A lone tryptophan lies among the aliphatic side chains of this binding site, on beta strands bordered by loops rich in aspartate. The target is an outer membrane protein beta-barrel domain-containing protein from Gammaproteobacteria, and its partner is a three-helix minibinder of 64 residues.

Target sequence: MKKPWFAGVAFCALTLSSAVFASHNVYGTFKGGWSDLDARDIPSGVDTTDASFSLLVGVSFPLDRHDTFSLGVEGGGVWLGSFGNDSELELSGIEAAVMGKAHVANGTDVFLRVGALRWDADLDHGSDDDGTDGFWGIGFTYGLDKLKFRGSVDRYSLDEVDVETYTLGLEYPFN

Starting binder: SPPPGTPAYPAARRRERAREERRARHGGLSLREQLLQYFVDNYDLPEDERRAGEAFLARRAAAR

Modelled complex:
């Protein structure tokens, strides 16, 4: 039985989210690209690549007066892909990450992400599986006004299965 | 794995236990092993790849 405690958590999250939205850099990111499923001993005839998409919301906190460095958190939904010759394996999940950003040129930031993915694996004619495992990634943002381009490479380690994604996307500030 | 008594050891131990509990729901198999079993059981693999996959799965089962 967990209903009373989760209502309190939801209320606190809503109040904290409102305060963060009003006083920090809150943004959204949508990105898409390719995924590559990398696991040892996968047979040579199996399709191990697919399209990948993510929709993330985040907040960043400047660490210095000149906004050269910042820390942030972000999270959201991820579609890692549909793999196998008849799309027998579907991987998706919800991720959360801490990220560090550095301003390296006019309009350009680079970043490093470390986080966790609560993944779901839906396997046709087999047992569904789920779990929580870590990932890390690197990338960049580029833009001189509100809308920024974002590129990234992320590597998810899902119980001896690695999925590497190569994505491009857009990042939009909400405040 | 971090040595016992270091700051990282308790967290690493929790992650390993969680992974073990998850695998128990799937006959002790990791996600990778579940995928290999599925491909061995359901794909018409070349004979050498089928034998390699079955041998790997048998070795992992014996090690448990």
């Amino acid at each position: 039985m967990k209903k009373p405690w989760f209502a309190g958590v939801a209320f606190c999250a809503l109040t904290l989210s409102s305060a963060v939205f009003a006083s920090h850099n809150v943004y959204g990111t949508f990105k898409g690209g390719w995924s590559d499923l990398d696991a040892r001993d996968i047979p040579s005839g199996v399709d191990t690549t697919d399209a990948s998409f993510s929709l993330l919301v985040g907040v960043s906190f400047p660490l210095d007066r000149h906004d050269t460095f910042s820390l942030g958190v972000e999270g959201g939904g991820v579609w890692l892909g549909s793999f196998g010759n008849d799309s027998e394996l579907e991987l998706s999940g919800i991720e959360a990450a801490v990220m560090g950003k550095a301003h390296v040129a006019n309009g350009t930031d680079v970043f490093l992400r470390v986080g966790a993915l609560r993944w779901d694996a839906d396997l046709d004619h087999g047992s569904d599986d789920d779990g929580t495992d870590g990932f890390w990634g690197i990338g960049f943002t580029y833009g001189l006004d509100k809308l920024k381009f974002r590129g990234s490479v992320d590597r998810y380690s899902l119980d001896e299965v690695d999925v590497e994604t190569y994505t491009l996307g857009l990042e939009y500030p909400f405040n | 794995s971090p040595p016992p008594g270091t700051p990282a050891y308790p967290a690493a131990r929790r992650r390993e236990r969680a992974r073990e509990e998850r695998r128990a729901r799937h006959g002790g198999l990791s996600l990778r092993e579940q995928l290999l079993q599925y491909f061995v059981d359901n794909y018409d693999l070349p004979e050498d790849e089928r034998r390699a996959g079955e041998a790997f799965l048998a070795r992992r089962a014996a090690a448990r």

At the start, arginines on the binder's first helix pair with the target's Asp130, Asp159 and Glu160. The second helix lays hydrophobic side chains against the tryptophan, Trp119, and the target's Leu89, Leu123 and Val161, while the third helix reaches the target's loops.

Every structure and outcome here reflects a computed picture of the interface, and none comes from an experiment. Each trial makes one or two substitutions in the parent, the best binder so far, which is replaced only when a variant ranks above it.

## Trial 1: R19S

Arg19, on the binder's first helix, only grazes the target's Asp133 and Asp159. Under the R19S variant, interaction with the target is predicted to be disfavoured, though with some doubt. No reliable bound arrangement emerges, so the serine's contacts are unknown. A positive charge near two carboxylates may be useful even without close contact.

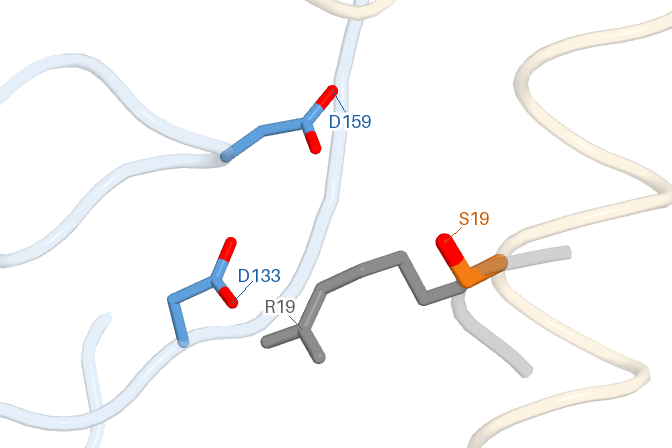
R19S beside target Asp133 and Asp159, with the old side chain gray, the new one orange and target residues blue. In every panel, a dashed line is a polar contact in that particular model; the description keeps to bonds found in a majority of the models.

## Trial 2: E49T

Glu49, on the third helix, rests against the target's Pro43 and hydrogen bonds to the side chain and backbone of its Ser44. After E49T, the binder is expected to match the parent in affinity. Threonine keeps the proline contact but loses the hydrogen bonds, which suggests that they add little. The parent keeps its glutamate.

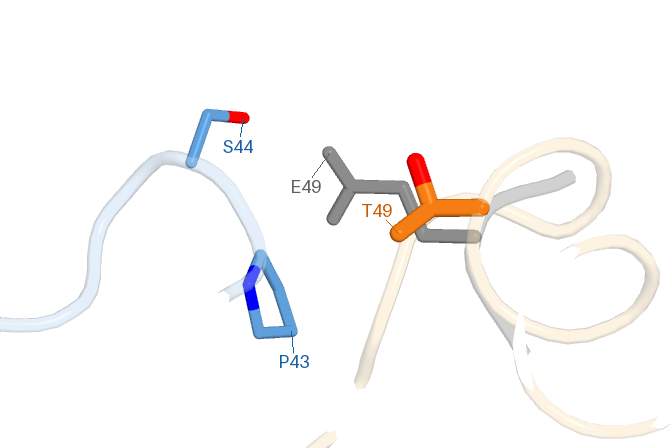
E49T beside target Pro43 and Ser44.

## Trial 3: R15F

Arg15, on the first helix, has no lasting contact with the target. With R15F in place, predicted binding rises, and the variant becomes the parent. Phenylalanine finds no steady partner either. Elsewhere, binder Leu35 meets target Val161, binder Leu36 eases away from target Asp41, and binder Glu33 no longer sits close to the like charge of target Glu160. These distant shifts do not clearly explain the gain.

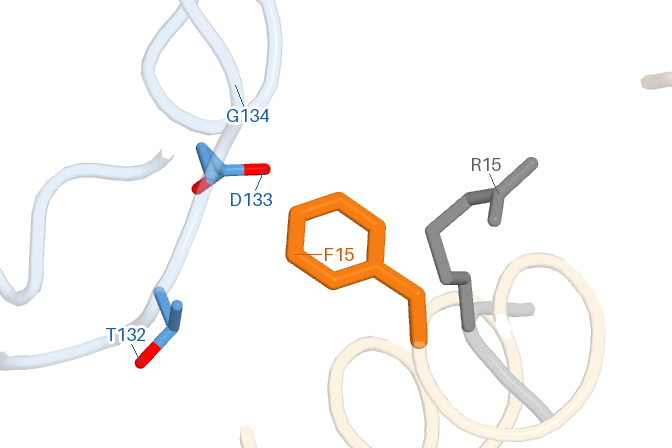
R15F with target Thr132, Asp133 and Gly134.

## Trial 4: L31S

Leu31 begins the binder's second helix, lying against the target's Trp119, Asp159 and Val161, with its backbone hydrogen bonded to that aspartate. Under the L31S variant, the modelled interaction is strongly disfavoured. The binder no longer settles into a well-defined position. Serine is small and polar, and probably leaves uncovered a nonpolar surface that leucine shields from water.

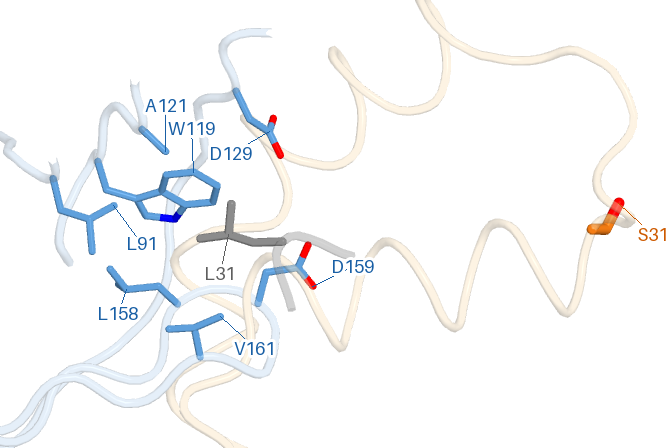
L31S laid onto the parent's pose, near target Trp119, Asp159 and Val161.

## Trial 5: L36V

Leu36, on the second helix, just brushes the target's Asp41 and Pro43. After L36V, computed affinity is on a par with the parent's. Valine sits against target Asp41, and binder Tyr38 gains a hydrogen bond to the backbone of target Asp124, but binder Glu33 again approaches target Glu160. The position appears peripheral enough to accept either aliphatic residue, and leucine stays.

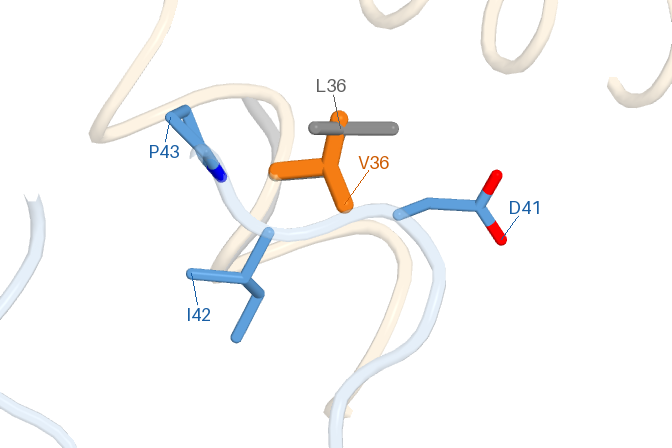
L36V beside target Asp41, Ile42 and Pro43.

## Trial 6: L31F

Phenylalanine now replaces binder Leu31, the residue covering the target's Trp119, Asp159 and Val161. With L31F in place, modelled binding rises, and the substitution is carried forward alongside R15F.

The ring keeps leucine's partners and also reaches the target's Leu91, Ala121 and Leu158, while a new hydrogen bond joins the binder's main chain to that of target Asp159. The likely reason for the gain is that a larger nonpolar side chain fills this patch more completely. Binder Phe15 also settles onto target Ala116 and Gly134, although binder Arg60 loses its salt bridge to target Glu160.

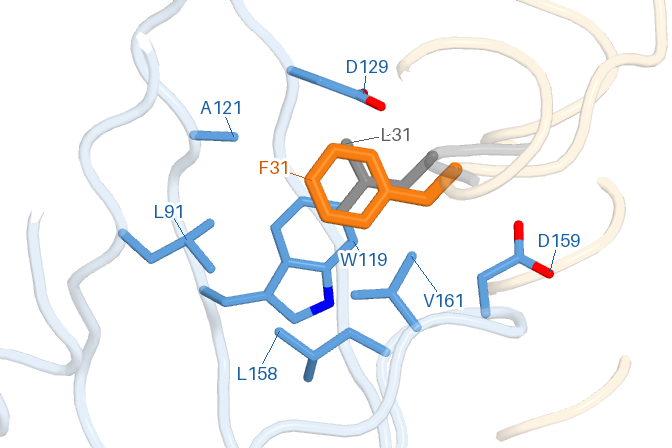
L31F among target Leu91, Trp119, Ala121, Leu158, Asp159 and Val161.

## Trial 7: A18S+H26F

Ala18, on the first helix, has no steady partner, while His26 in the following loop touches and hydrogen bonds to the target's Asp129. Under A18S+H26F, the interaction is predicted to be essentially unaffected. Serine bonds to the backbone of target Thr132, and phenylalanine lies against target Ser127 and Asp129 without histidine's hydrogen bond. The changes may cancel, or each may matter little. Neither is kept.

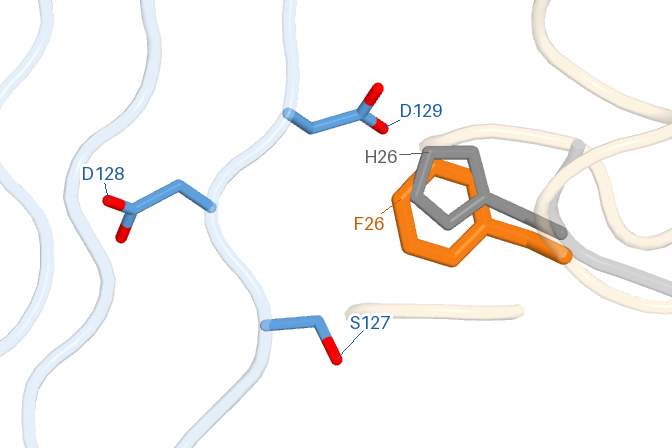
H26F beside target Ser127, Asp128 and Asp129.

## Trial 8: Y38H+Y43H

Two binder tyrosines become histidines. Tyr38, on the second helix, contacts the target's Glu88, Leu123 and Gly126 and bonds to the backbone of its Asp124. Tyr43, in the next loop, rests on the target's Val46 and hydrogen bonds to its Glu88 and the backbone of its Asn85.

After Y38H+Y43H, the binder shows a predicted loss in affinity relative to the parent. Binder His38 retains only target Glu88 and Leu123, while binder His43 keeps its polar partners but loses target Val46. The shorter reach of the rings may be responsible, though this trial cannot separate the two substitutions.

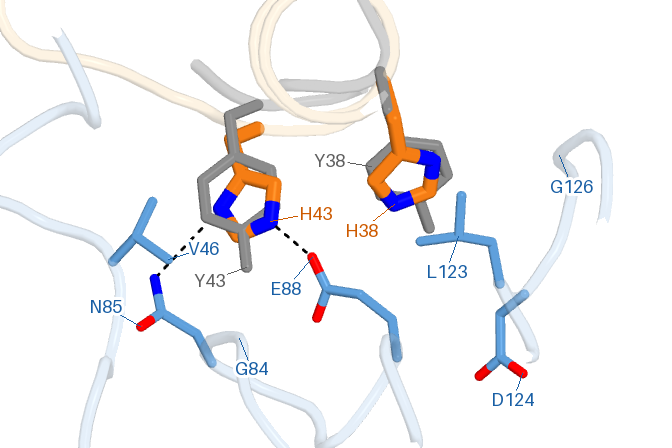
Y38H+Y43H with target Val46, Asn85, Glu88, Leu123 and Asp124.

## Trial 9: S30N

Ser30, in the loop just before the second helix, touches and hydrogen bonds to the target's Glu160. With S30N in place, computed binding falls. Asparagine preserves that bond and leans on target Asp159, but binder Phe15 loses its hold on target Ala116, Asp133 and Gly134. Extra bulk in the loop may shift the seating of the first helix.

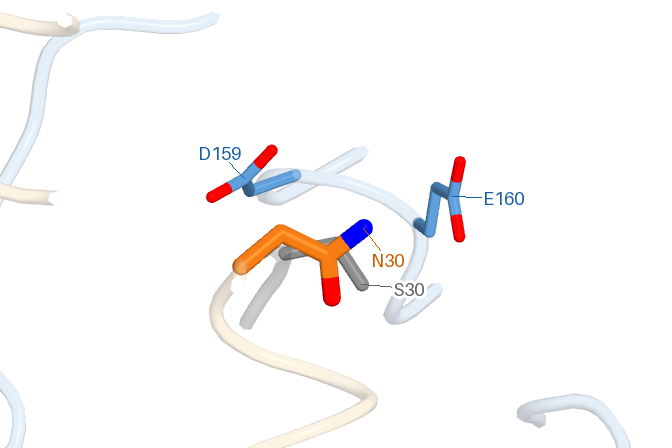
S30N beside target Asp159 and Glu160.

## Trial 10: F31H+Y43R

Binder Phe31 occupies the patch around the target's Trp119, and binder Tyr43 lies against the target's Val46, Asn85 and Glu88. Under F31H+Y43R, interaction with the target is predicted to be heavily disfavoured. The complex is too uncertain for contacts to be assigned. A polar ring on the nonpolar patch is a plausible cause, in keeping with L31S, but the arginine may contribute too.

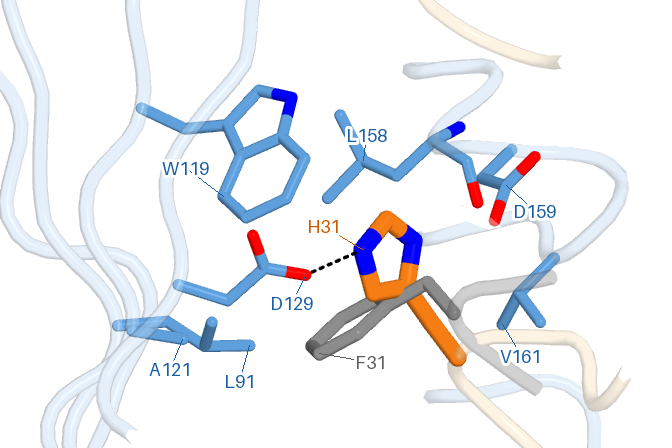
F31H among target Leu91, Trp119, Ala121, Leu158 and Val161.

## Trial 11: F15L

In the current parent, Phe15 lies across the target's Ala116, Thr132, Asp133 and Gly134. After F15L, expected affinity is about equal to the parent's. Leucine touches only the threonine and aspartate, so a nonpolar side chain seems sufficient here even without an aromatic ring. Phenylalanine is retained.

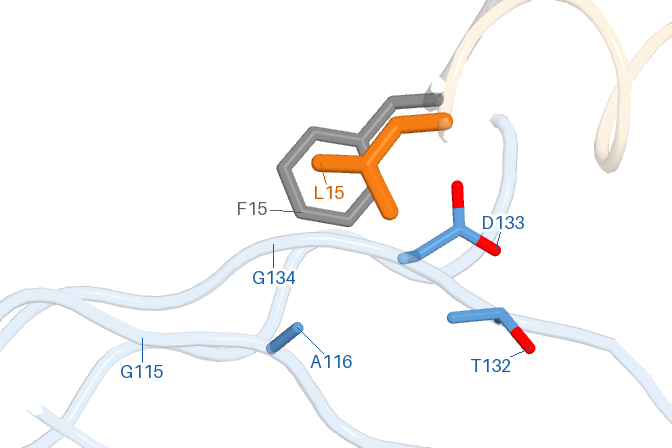
F15L with target Ala116, Thr132, Asp133 and Gly134.

## Trial 12: F39D

Phe39, on the second helix, rests against Ile42, Pro43 and Val46 of a target loop. With F39D in place, predicted binding falls sharply, and the binder cannot be placed with confidence. Aspartate probably fails to replace the ring's hydrophobic contact, and it also brings a negative charge to an already acidic site.

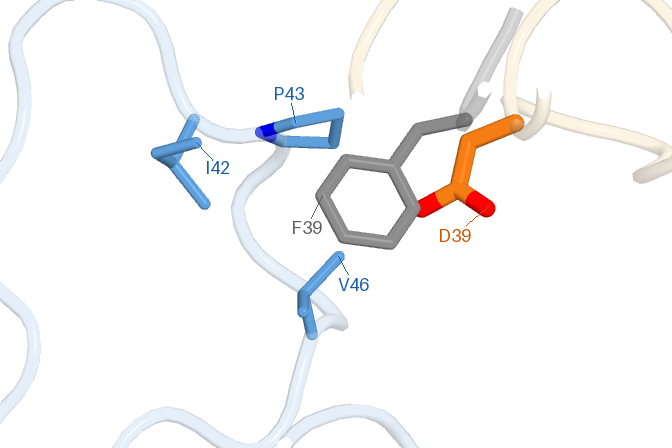
F39D laid onto the parent's pose, beside target Ile42, Pro43 and Val46.

## Trial 13: Y38H+F39W

This pair alters neighbours on the second helix: Tyr38, which spans target Glu88, Leu123, Asp124 and Gly126, and Phe39, which covers target Ile42, Pro43 and Val46. Under Y38H+F39W, the modelled interaction is about unchanged, and the parent stands. Tryptophan keeps all of phenylalanine's partners, while histidine exchanges the bond to target Asp124 for one to Glu88. The target loop appears to have room for a larger ring.

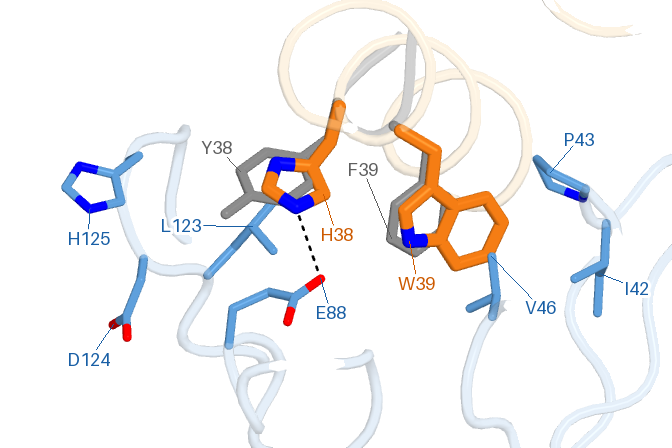
Y38H+F39W with target Ile42, Pro43, Val46, Glu88 and Leu123.

## Trial 14: Y38H

Binder Tyr38, with its hydrogen bond to the backbone of target Asp124, is now replaced alone. After Y38H, predicted affinity remains at the parent's level, so tyrosine stays. Histidine again touches target Leu123 and bonds to target Glu88, which may compensate for its shorter reach. By inference, the loss in trial 8 comes from Y43H, either alone or in combination with Y38H.

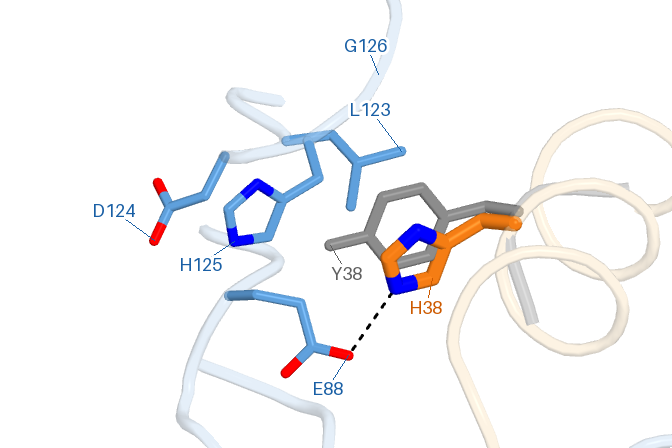
Y38H beside target Glu88, Leu123, Asp124 and Gly126.

## Trial 15: S30R

Arginine replaces binder Ser30, the small hydrogen-bonding partner of target Glu160. With S30R in place, modelled binding falls. Arginine forms a salt bridge with that glutamate, yet binder Arg19 loses its own bridge to target Asp159, and binder Phe15 leaves target Ala116 and Gly134. As with asparagine, a larger residue seems to disturb the first helix, and complementary charge does not repay the cost.

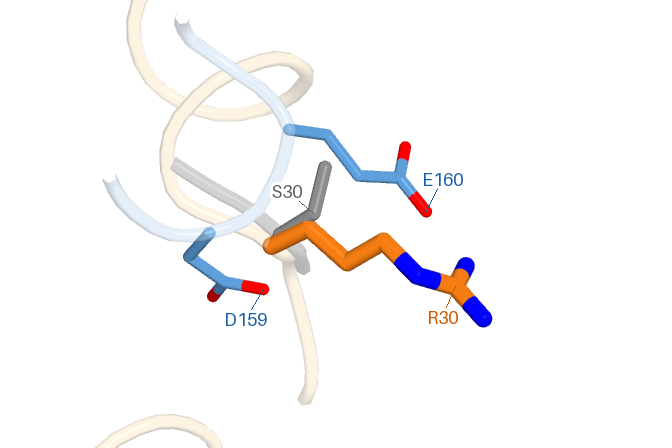
S30R beside target Asp159 and Glu160.

## Trial 16: R14F+L29M

Arg14, on the first helix, makes no persistent target contact, and Leu29, in the following loop, only skims the target's Asp159. Under R14F+L29M, interaction with the target is predicted to be favoured, and both substitutions pass into the parent.

Phenylalanine now rests on target Thr132, while methionine remains as marginal as leucine. Binder Arg60 regains its salt bridge to target Glu160, although binder Arg19 and Arg32 lose theirs to target Asp159 and Glu160, respectively. Wider nonpolar coverage beside binder Phe15 is a reasonable explanation, but neither substitution is tested alone.

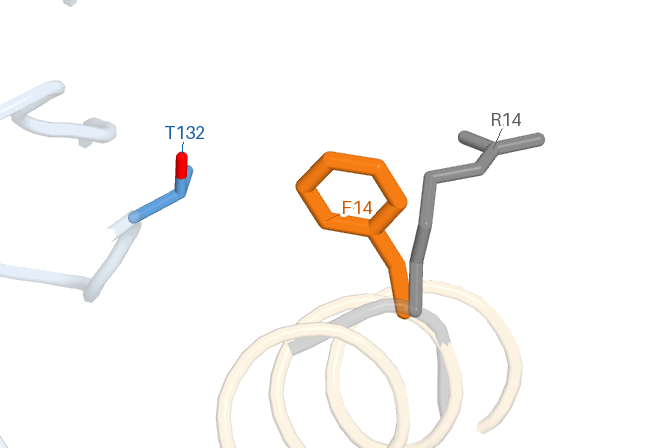
R14F beside target Thr132.

## Trial 17: P10Y+F39Y

Pro10, on the first helix, has no regular contact with the target, while binder Phe39 sits on target Pro43 and Val46. After P10Y+F39Y, the binder shows parity with the parent in computed affinity, and the pair is not kept. Binder Tyr10 finds no steady partner, and Tyr39 keeps the same loop contacts. The ring probably does the work at position 39, with or without a hydroxyl.

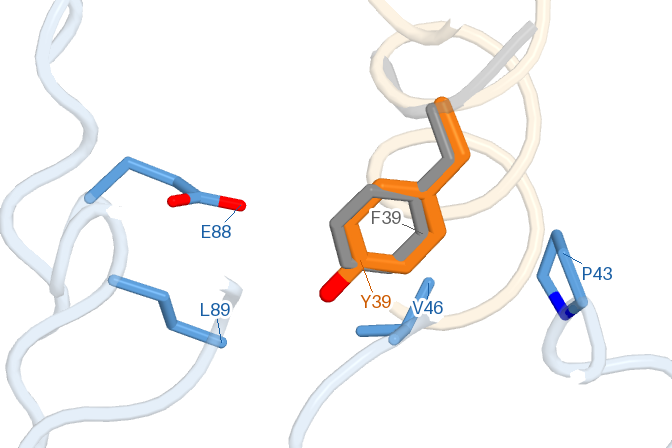
F39Y with target Pro43, Val46, Glu88 and Leu89.

## Trial 18: F15N

Asparagine replaces binder Phe15 over the target's Ala116, Thr132, Asp133 and Gly134. With F15N in place, predicted binding falls. The amide hydrogen bonds to target Asp133 and the backbone of Thr132, and binder Phe14 picks up target Ala116. Such bonds must compete with water and apparently cannot replace nonpolar packing. This reading fits the whole series at position 15, where phenylalanine ties with leucine and outranks both arginine and asparagine.

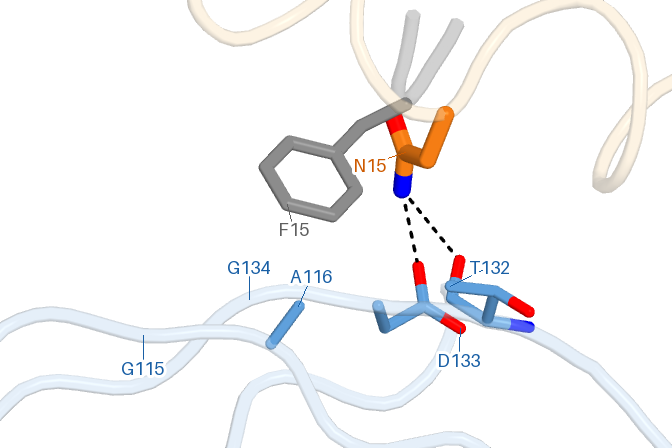
F15N with target Ala116, Thr132, Asp133 and Gly134.

## The resulting design

The best design is the variant from trial 16. It carries R14F+R15F+L29M+L31F, has a confidently modelled interface, and is predicted to bind far better than the starting binder.

Final binder: SPPPGTPAYPAARFFERAREERRARHGGMSFREQLLQYFVDNYDLPEDERRAGEAFLARRAAAR

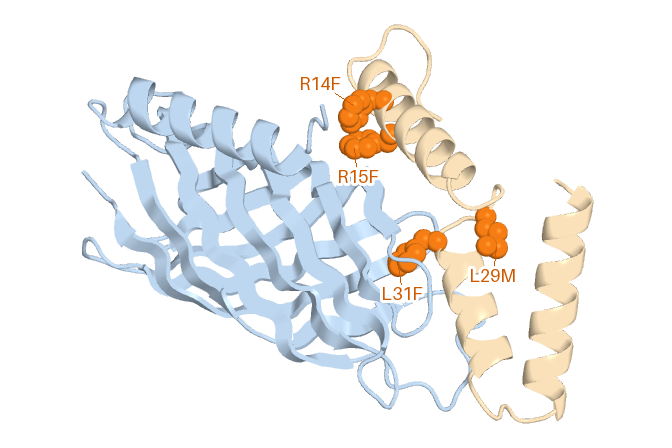
The final complex, with the target pale blue, the binder pale orange and side chains that differ from the start as orange spheres.

Although the site is acidic, the predictions favour a binder anchored by hydrophobic side chains. Position 31 needs a large nonpolar residue against the target's Trp119 patch, with phenylalanine preferred to leucine. Position 39 suits an aromatic ring on target Pro43 and Val46, and variants bearing phenylalanine, tyrosine or tryptophan fare alike. Position 15 suits phenylalanine or leucine near target Thr132, and the binder's Phe14 and Met29 are favoured as a pair.

Around these anchors, the predictions favour a small serine at position 30, and probably tyrosine at 43 and arginine at 19. Binder Arg22, Arg23, Arg25, Arg32 and Arg60 pair with target carboxylates, though no trial tests them. Positions 36, 38 and 49 tolerate the substitutions tried. The changes to avoid are polar or charged residues at 15, 31 and 39 and added bulk at 30, even where they offer a new hydrogen bond or salt bridge.